Student: The target is a helix-turn-helix domain-containing protein from Clostridia: MYDDKAKIRDELIMTLTAELPVMRARLGMSQEVMASAIGVSRQTYSAIETRTKKMSWTMFMALIAVLDMNEATSVMLDQIPDFIQTIRQLTEKK

The starting binder is a nanobody: QVQLVESGGGLVQAEGSLRLSCLVSGDYDDSYSMGWYRQAPGKQREFVARISWSGNLFYADSVRGRFTISKDNSKKTLYLQMGSLQPEDTAVYYCRLAADEDYWGQGTQVTVSS

Backbone model:
């Protein structure tokens, strides 16, 4: 039970990681520019995209905020099945 | 399950204004992404305006500055305030809500005469 949220976060992280190169390309952003936007080094960002390093949940939320600020990538987030709904369930008090 | 019902369309002269409403019935959540699309005869459905799940507002270039999207969560209603209407704005306007799947309304006709 207590690790259910951690498993869900890991699934969301894996889903975003898989989409990230395409979404960054849609924004016209280099890895360096994206890394700067979320406050990490380019090396750290590159390691996330190549799956050498696992994205932290705080990095996940920062990337979601950046992606949702541009219409094209905001629409792409909406199109991933259950993705935004699952994020909302994890982050909202009920 | 969610249902969307648009209203407020009609015939208006150029430079006029209309306010479209989209009433959401069923399982409504404040953070659902919602928007307006339109389809003119013989054309593909095109984006007009959208409120993202985190509250960012987006507009098509053709309507920026003339249309304002908003929502009233207490009334479960999405609005599109359309000003400075032109004949090119003539279309069926559709409300869209992104939840567990995409939901669309039946559409409301807007006709702008010159």
């Amino acid at each position: 039970m207590y690790d259910d949220k951690a498993k869900i976060r890991d699934e969301l992280i894996m889903t975003l990681t898989a989409e990230l190169p395409v979404m960054r390309a849609r924004l016209g952003m280099s890895q360096e520019v994206m890394a700067s936007a979320i406050g990490v080094s380019r090396q750290t960002y590159s390691a996330i995209e190549t799956r050498t390093k696992k994205m932290s949940w705080t990095m996940f939320m920062a990337l979601i905020a950046v992606l949702d600020m541009n219409e094209a990538t905001s629409v792409m987030l909406d199109q991933i099945p259950d993705f935004i709904q699952t994020i909302r369930q994890l982050t909202e008090k009920k | 399950q969610v249902q969307l019902v648009e209203s407020g369309g009609g015939l208006v002269q150029a430079e006029g204004s209309l306010r479209l409403s989209c009433l959401v019935s069923g399982d409504y959540d404040d953070s659902y992404s919602m928007g307006w699309y339109r389809q003119a005869p013989g054309k593909q459905r095109e984006f007009v305006a959208r409120i993202s799940w985190s509250g960012n507002l987006f507009y098509a270039d053709s309507v920026r500055g003339r249309f304002t999207i908003s929502k009233d969560n207490s009334k479960k209603t999405l609005y599109l305030q359309m000003g400075s209407l032109q004949p090119e704005d003539t279309a069926v306007y559709y409300c869209r809500l992104a939840a567990d799947e995409d939901y669309w309304g039946q559409g409301t006709q807007v006709t702008v005469s010159s």

Where do they meet?

Tutor: At a mostly helical site, where the target's acidic Asp68 and Asp78 lie among hydrophobic residues such as Ile64, Val75 and Ile84. The nanobody's CDR2 loop supplies most of the contacts. Numbering runs sequentially along each chain, without an antibody scheme. Every structure and binding effect here is computed, not measured.

Student: What happens on changing the binder's tryptophan 53 to phenylalanine? It rests against the target's Ile64, Asp68 and Ile84 and hydrogen-bonds to Asp68.

Tutor: This candidate ranks higher and becomes the working design. Phe53 keeps that packing without the hydrogen bond, so a smaller ring may fit this largely hydrophobic patch better.

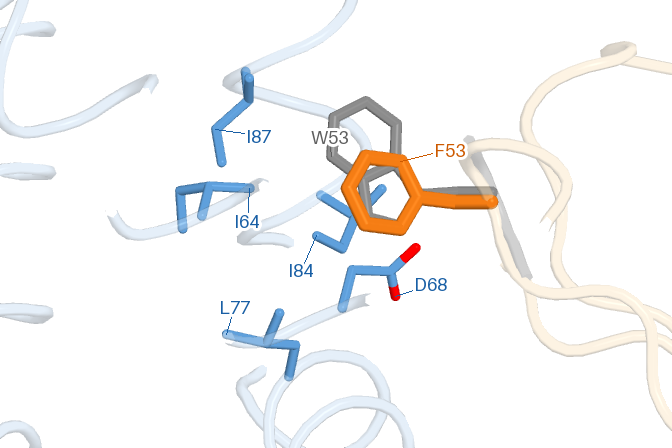
Tryptophan 53 (gray) to phenylalanine (orange), with target residues including Ile64, Asp68 and Ile84 in blue. Only one of the repeated predictions is pictured each time, with dashes for its possible hydrogen bonds; the discussion ignores those that don't recur across predictions.

Student: How about arginine 50 to phenylalanine with phenylalanine 53 to leucine? Phe53 covers that patch, while Arg50 touches the target's Val75, hydrogen-bonds to Ser74 and forms a salt bridge with Asp78.

Tutor: The pair comes out behind in the prediction, with no reliable pose. Losing either the charge or the ring at 53 could be responsible.

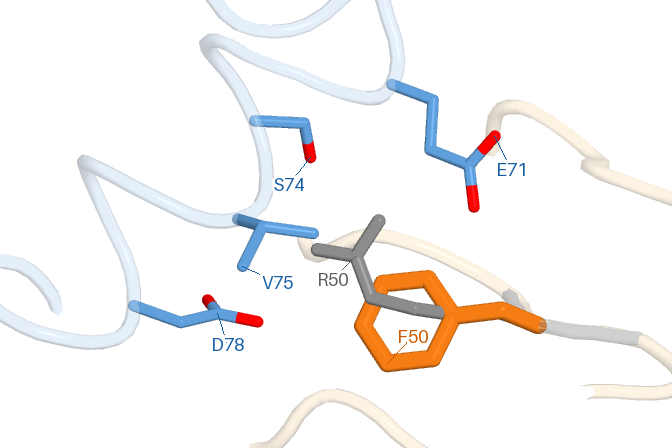
Arginine 50 to phenylalanine, overlaid on the earlier pose near target Ser74, Val75 and Asp78.

Student: And serine 52 to threonine with asparagine 56 to phenylalanine? Both original residues hydrogen-bond to the target's Asp68.

Tutor: That ranks far lower, and the binder's placement is uncertain. Phenylalanine cannot replace asparagine's hydrogen bonds, and threonine's methyl may crowd the site, but their effects cannot be separated.

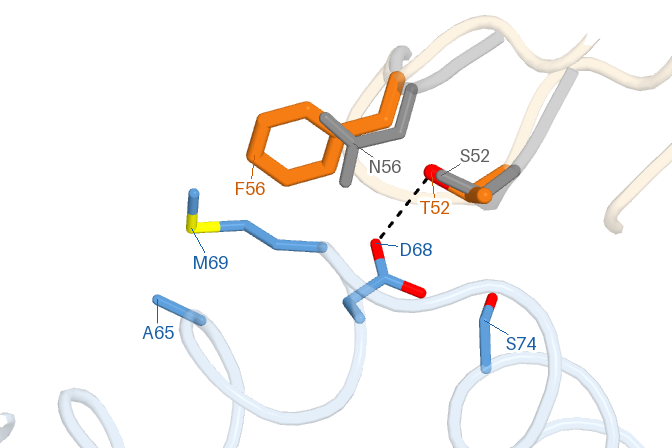
Serine 52 to threonine and asparagine 56 to phenylalanine, near target Asp68 and Met69.

Student: What of serine 33 to asparagine with phenylalanine 53 to asparagine? Ser33, in CDR1, hydrogen-bonds to the target's Asp78, and Phe53 lies against its Ile64 and Ile84.

Tutor: Together they are predicted to be very harmful, and no dependable complex emerges. A polar amide probably suits those isoleucines poorly, and the longer residue at 33 may also interfere.

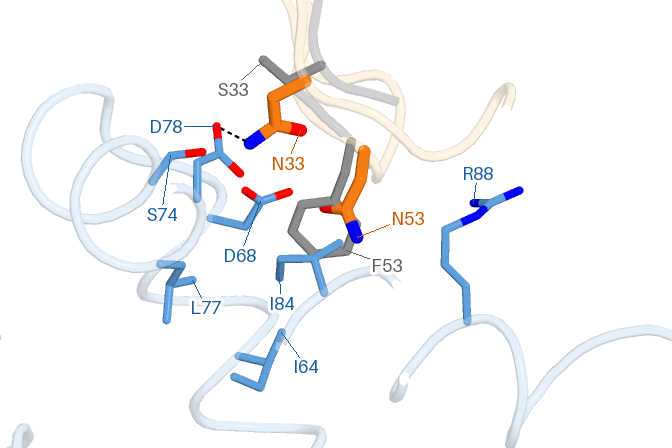
Serine 33 and phenylalanine 53 to asparagine, near target Ile64, Asp78 and Ile84.

Student: Suppose we change aspartate 29 to tryptophan and phenylalanine 58 to valine? Asp29, in CDR1, forms a salt bridge with the target's Arg88, and Phe58, in CDR2, covers its Met69, Asn70, Glu71 and Ser74.

Tutor: This candidate comes out far behind in the prediction, without a trustworthy pose. Valine may be too small to span that surface, though the lost charge pair could matter too.

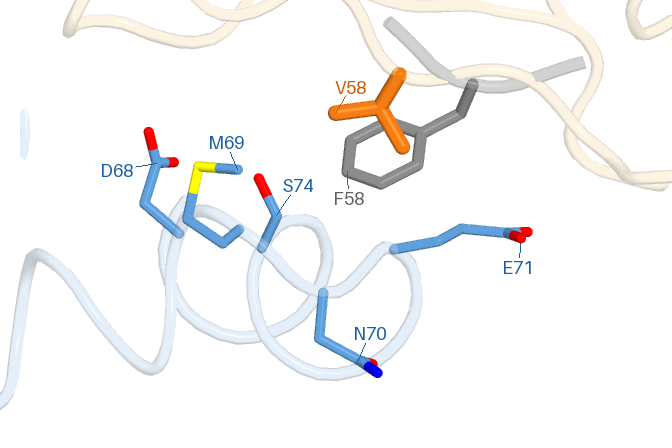
Phenylalanine 58 to valine, near target Met69, Asn70, Glu71 and Ser74.

Student: What about arginine 50 to glutamine with alanine 99 to histidine? Arg50 pairs with the target's Asp78, while Ala99, in CDR3, just grazes its Gln85.

Tutor: It ranks far lower, with no clear placement. I suspect the missing salt bridge, but this pair alone cannot establish that.

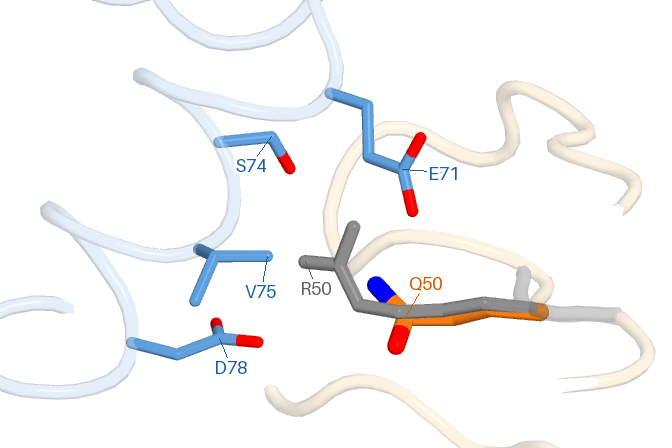
Arginine 50 to glutamine, overlaid on the earlier pose near target Ser74 and Asp78.

Student: In CDR3, what of alanine 98 to valine with aspartate 100 to serine? Ala98 brushes the target's Asp78 and Gln85, and Asp100 its Asp82.

Tutor: The pair comes out ahead in the prediction, and both join the working design. Val98 now sits against Asp78, while Ser100 only skims Asp82. Fuller packing, less repulsion between acids, or both could explain it.

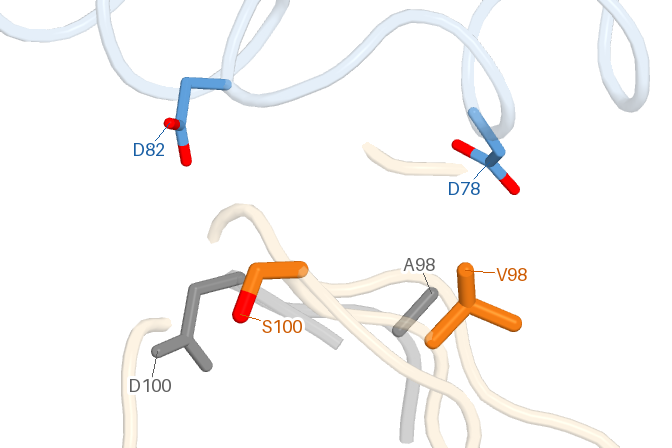
Alanine 98 to valine and aspartate 100 to serine, near target Asp78 and Asp82.

Student: And phenylalanine 53 to methionine, where the ring meets the target's Ile64, Asp68 and Ile84?

Tutor: That is predicted to be very harmful, leaving the pose unresolved. Hydrophobicity alone seems insufficient: a flat, rigid ring may provide a shape that a flexible chain cannot.

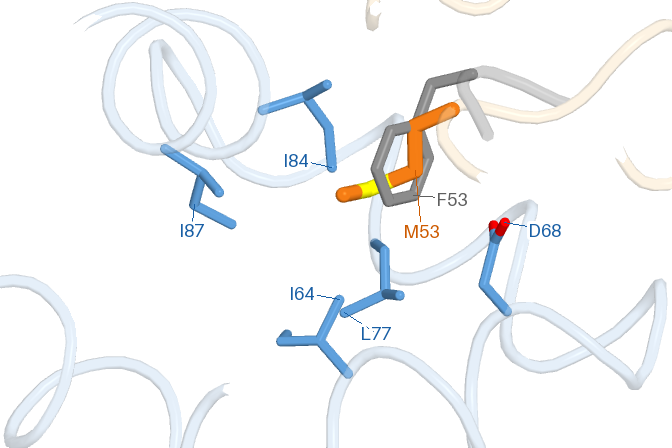
Phenylalanine 53 to methionine, near target Ile64, Asp68 and Ile84.

Student: Ser100 has only glancing contact with the target's Asp82. What does serine 100 to alanine do?

Tutor: It ranks lower, so serine stays. Ala100 lightly touches the target's Asp82 and Gln85, and these faint contacts do not explain the drop.

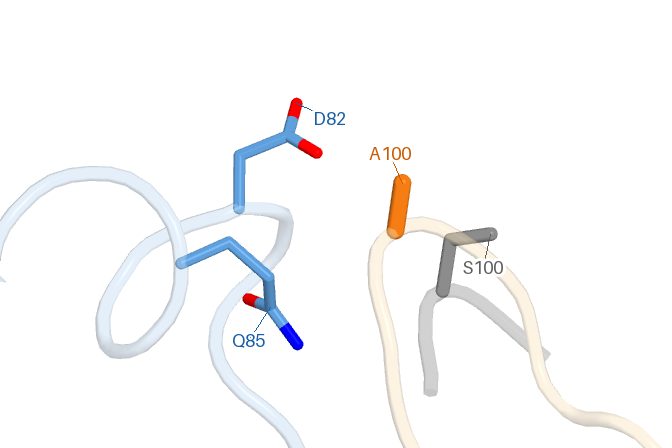
Serine 100 to alanine, near target Asp82 and Gln85.

Student: What about arginine 50 to glutamine alone, given arginine's contacts with the target's Ser74, Val75 and Asp78?

Tutor: It falls far behind in the prediction, and the binder cannot be placed with confidence. Glutamine can still hydrogen-bond, so arginine's charge and reach are probably what count.

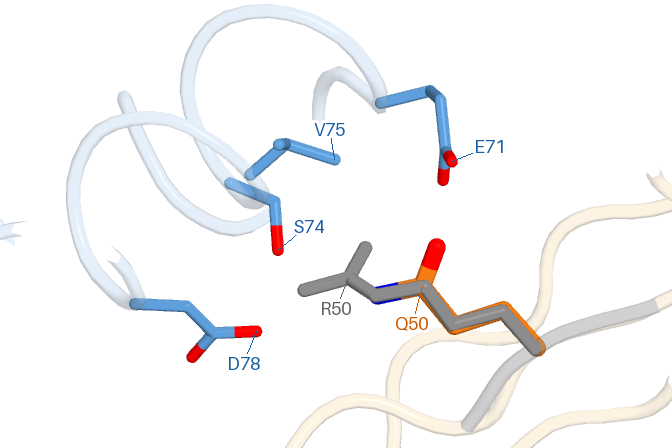
Arginine 50 to glutamine, superimposed on the earlier pose beside target Ser74, Val75 and Asp78.

Student: Ser54, in CDR2, hydrogen-bonds to the target's Asp68. How does serine 54 to leucine fare?

Tutor: It is predicted to be helpful and enters the working design. Leu54 packs against Asp68, which apparently outweighs both the lost hydrogen bond and a new approach of the binder's Asp29 to the target's similarly charged Glu92.

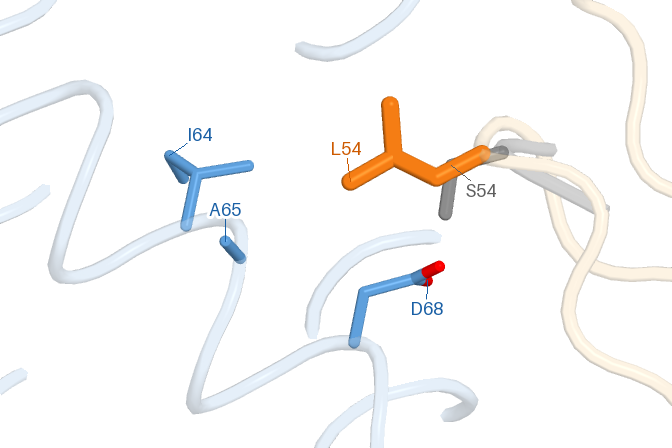
Serine 54 to leucine, near target Ile64, Ala65 and Asp68.

Student: And leucine 54 to proline, at that same contact with the target's Asp68?

Tutor: This candidate ranks far lower and lacks a reliable pose. Proline restricts the backbone and removes its amide hydrogen, which may distort the loop.

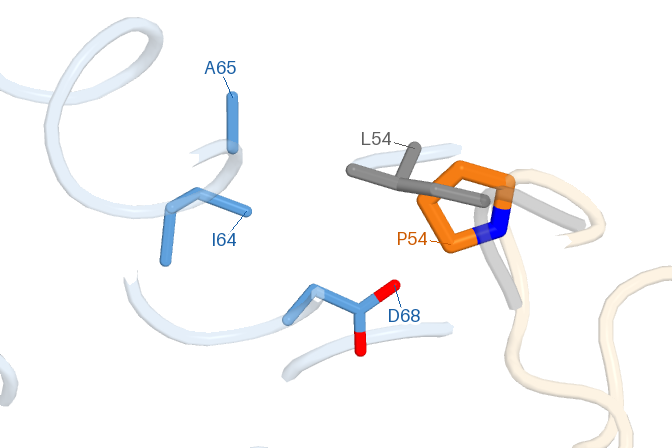
Leucine 54 to proline, near target Ile64, Ala65 and Asp68.

Student: Ser52 hydrogen-bonds to the target's Asp68. What about serine 52 to arginine?

Tutor: The substitution is predicted to be very harmful, with no convincing complex. Despite its complementary charge, arginine is probably too large for the space serine occupies.

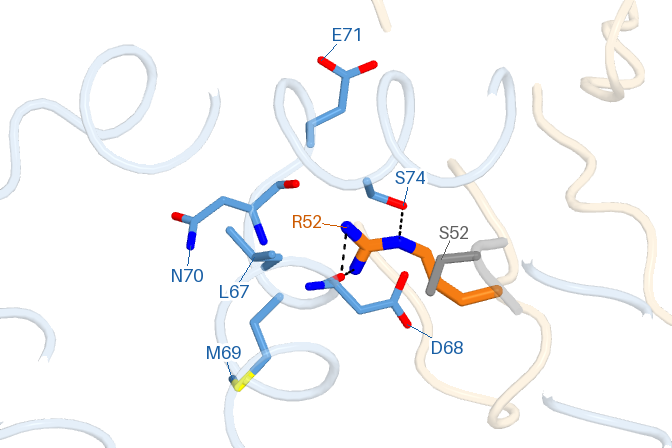
Serine 52 to arginine, near target Asp68, Met69 and Ser74.

Student: How about tyrosine 32 to glycine in CDR1 with leucine 57 to isoleucine in CDR2? Neither original residue consistently touches the target in the working design.

Tutor: The pair ranks higher, and both are kept. Gly32 grazes the target's Ile84, and Ile57 still has no stable contact. The binder's Phe53 gains packing against the target's Ile87 and a backbone hydrogen bond to Arg88. Removing tyrosine's bulk may let the loops settle closer, though neither substitution is tested alone.

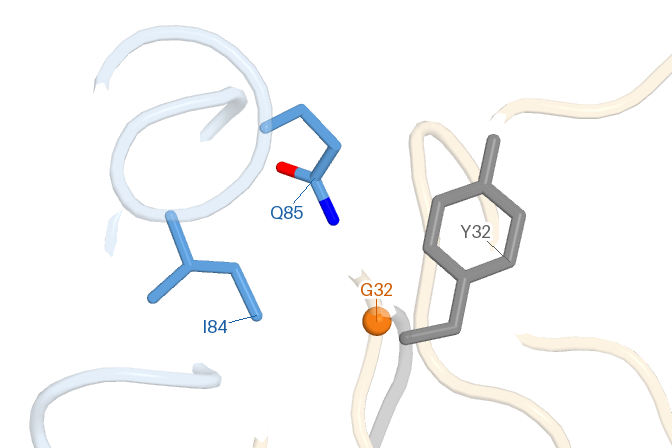
Tyrosine 32 to glycine, near target Ile84 and Gln85.

Student: What of glycine 32 to tyrosine with serine 52 to asparagine? Gly32 skims the target's Ile84, and Ser52 hydrogen-bonds to its Asp68.

Tutor: They come out far behind in the prediction, with placement uncertain. Added bulk at either position could disturb the fit.

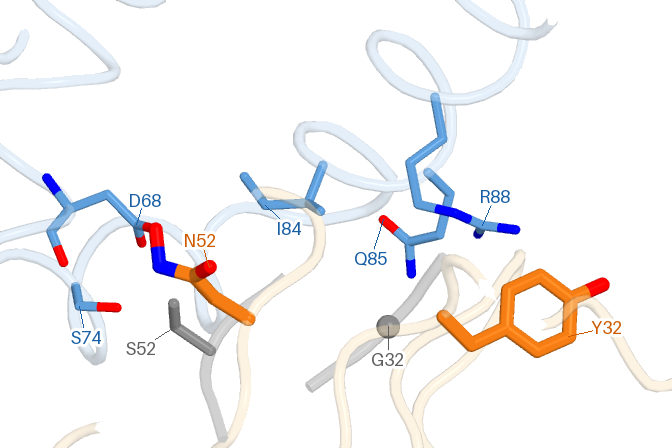
Glycine 32 to tyrosine and serine 52 to asparagine, near target Asp68 and Ile84.

Student: And leucine 54 to proline with serine 100 to aspartate? Leu54 now contacts the target's Ile64 and Asp68, with a backbone hydrogen bond to the latter. Ser100 brushes the target's Asp82 and Gln85.

Tutor: That ranks far lower, without a dependable pose. Proline cannot donate that bond and is already unfavorable alone, so aspartate's share is unclear.

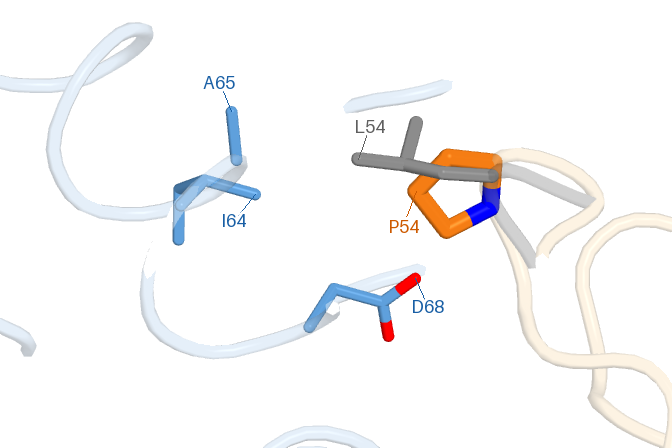
Leucine 54 to proline, beside target Ile64, Ala65 and Asp68.

Student: Glu101, in CDR3, has no lasting contact with the target. What does glutamate 101 to arginine do?

Tutor: It is predicted to be harmless, ranking about level, and is not adopted. Arg101 makes no consistent contact either, which probably explains why reversing the charge matters so little.

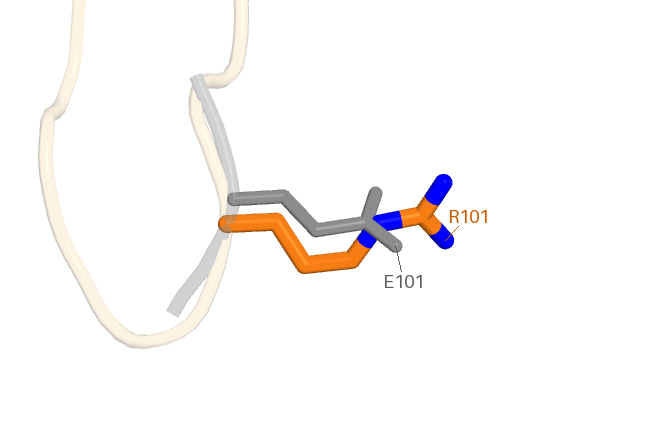
Glutamate 101 to arginine, with no target residue close enough to draw.

Student: Which design is best overall?

Tutor: The one carrying Gly32, Phe53, Leu54, Ile57, Val98 and Ser100. It ranks far higher than the start, with a confidently predicted interface, although its Asp30 lies near the target's like-charged Glu92.

Its sequence is: QVQLVESGGGLVQAEGSLRLSCLVSGDYDDSGSMGWYRQAPGKQREFVARISFLGNIFYADSVRGRFTISKDNSKKTLYLQMGSLQPEDTAVYYCRLVASEDYWGQGTQVTVSS

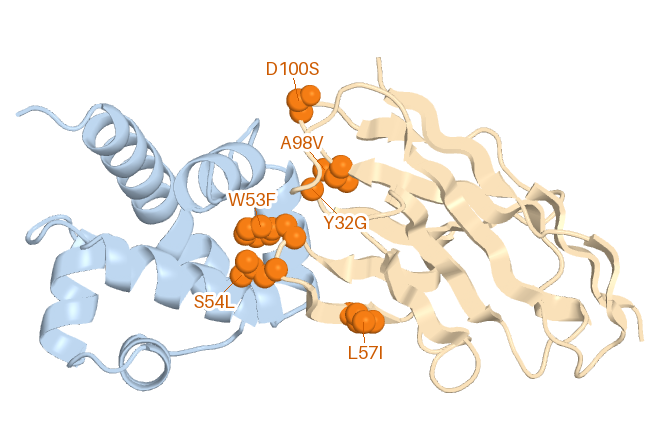
The final complex, with the target pale blue, the binder pale orange and side chains that differ from the start as orange spheres.

Student: So what does this target want from a binder?

Tutor: The predictions favor well-fitted polar partners for its two central aspartates. The binder's Arg50 and Ser33 meet the target's Asp78, while its small Ser52 and Asn56 meet Asp68.

Around these, they favor hydrophobic packing from the binder: a compact aromatic ring at 53 against the target's isoleucines, leucine at 54, and Phe58 and framework Phe47 near the target's Glu71. Val98 with Ser100, and Gly32 with Ile57, are supported as pairs.

They argue against removing the positive charge at 50, adding bulk at 52, giving up the ring at 53 or placing proline at 54. The case for keeping Ser33, Asn56 and Phe58 is less direct, since each is replaced only alongside another residue.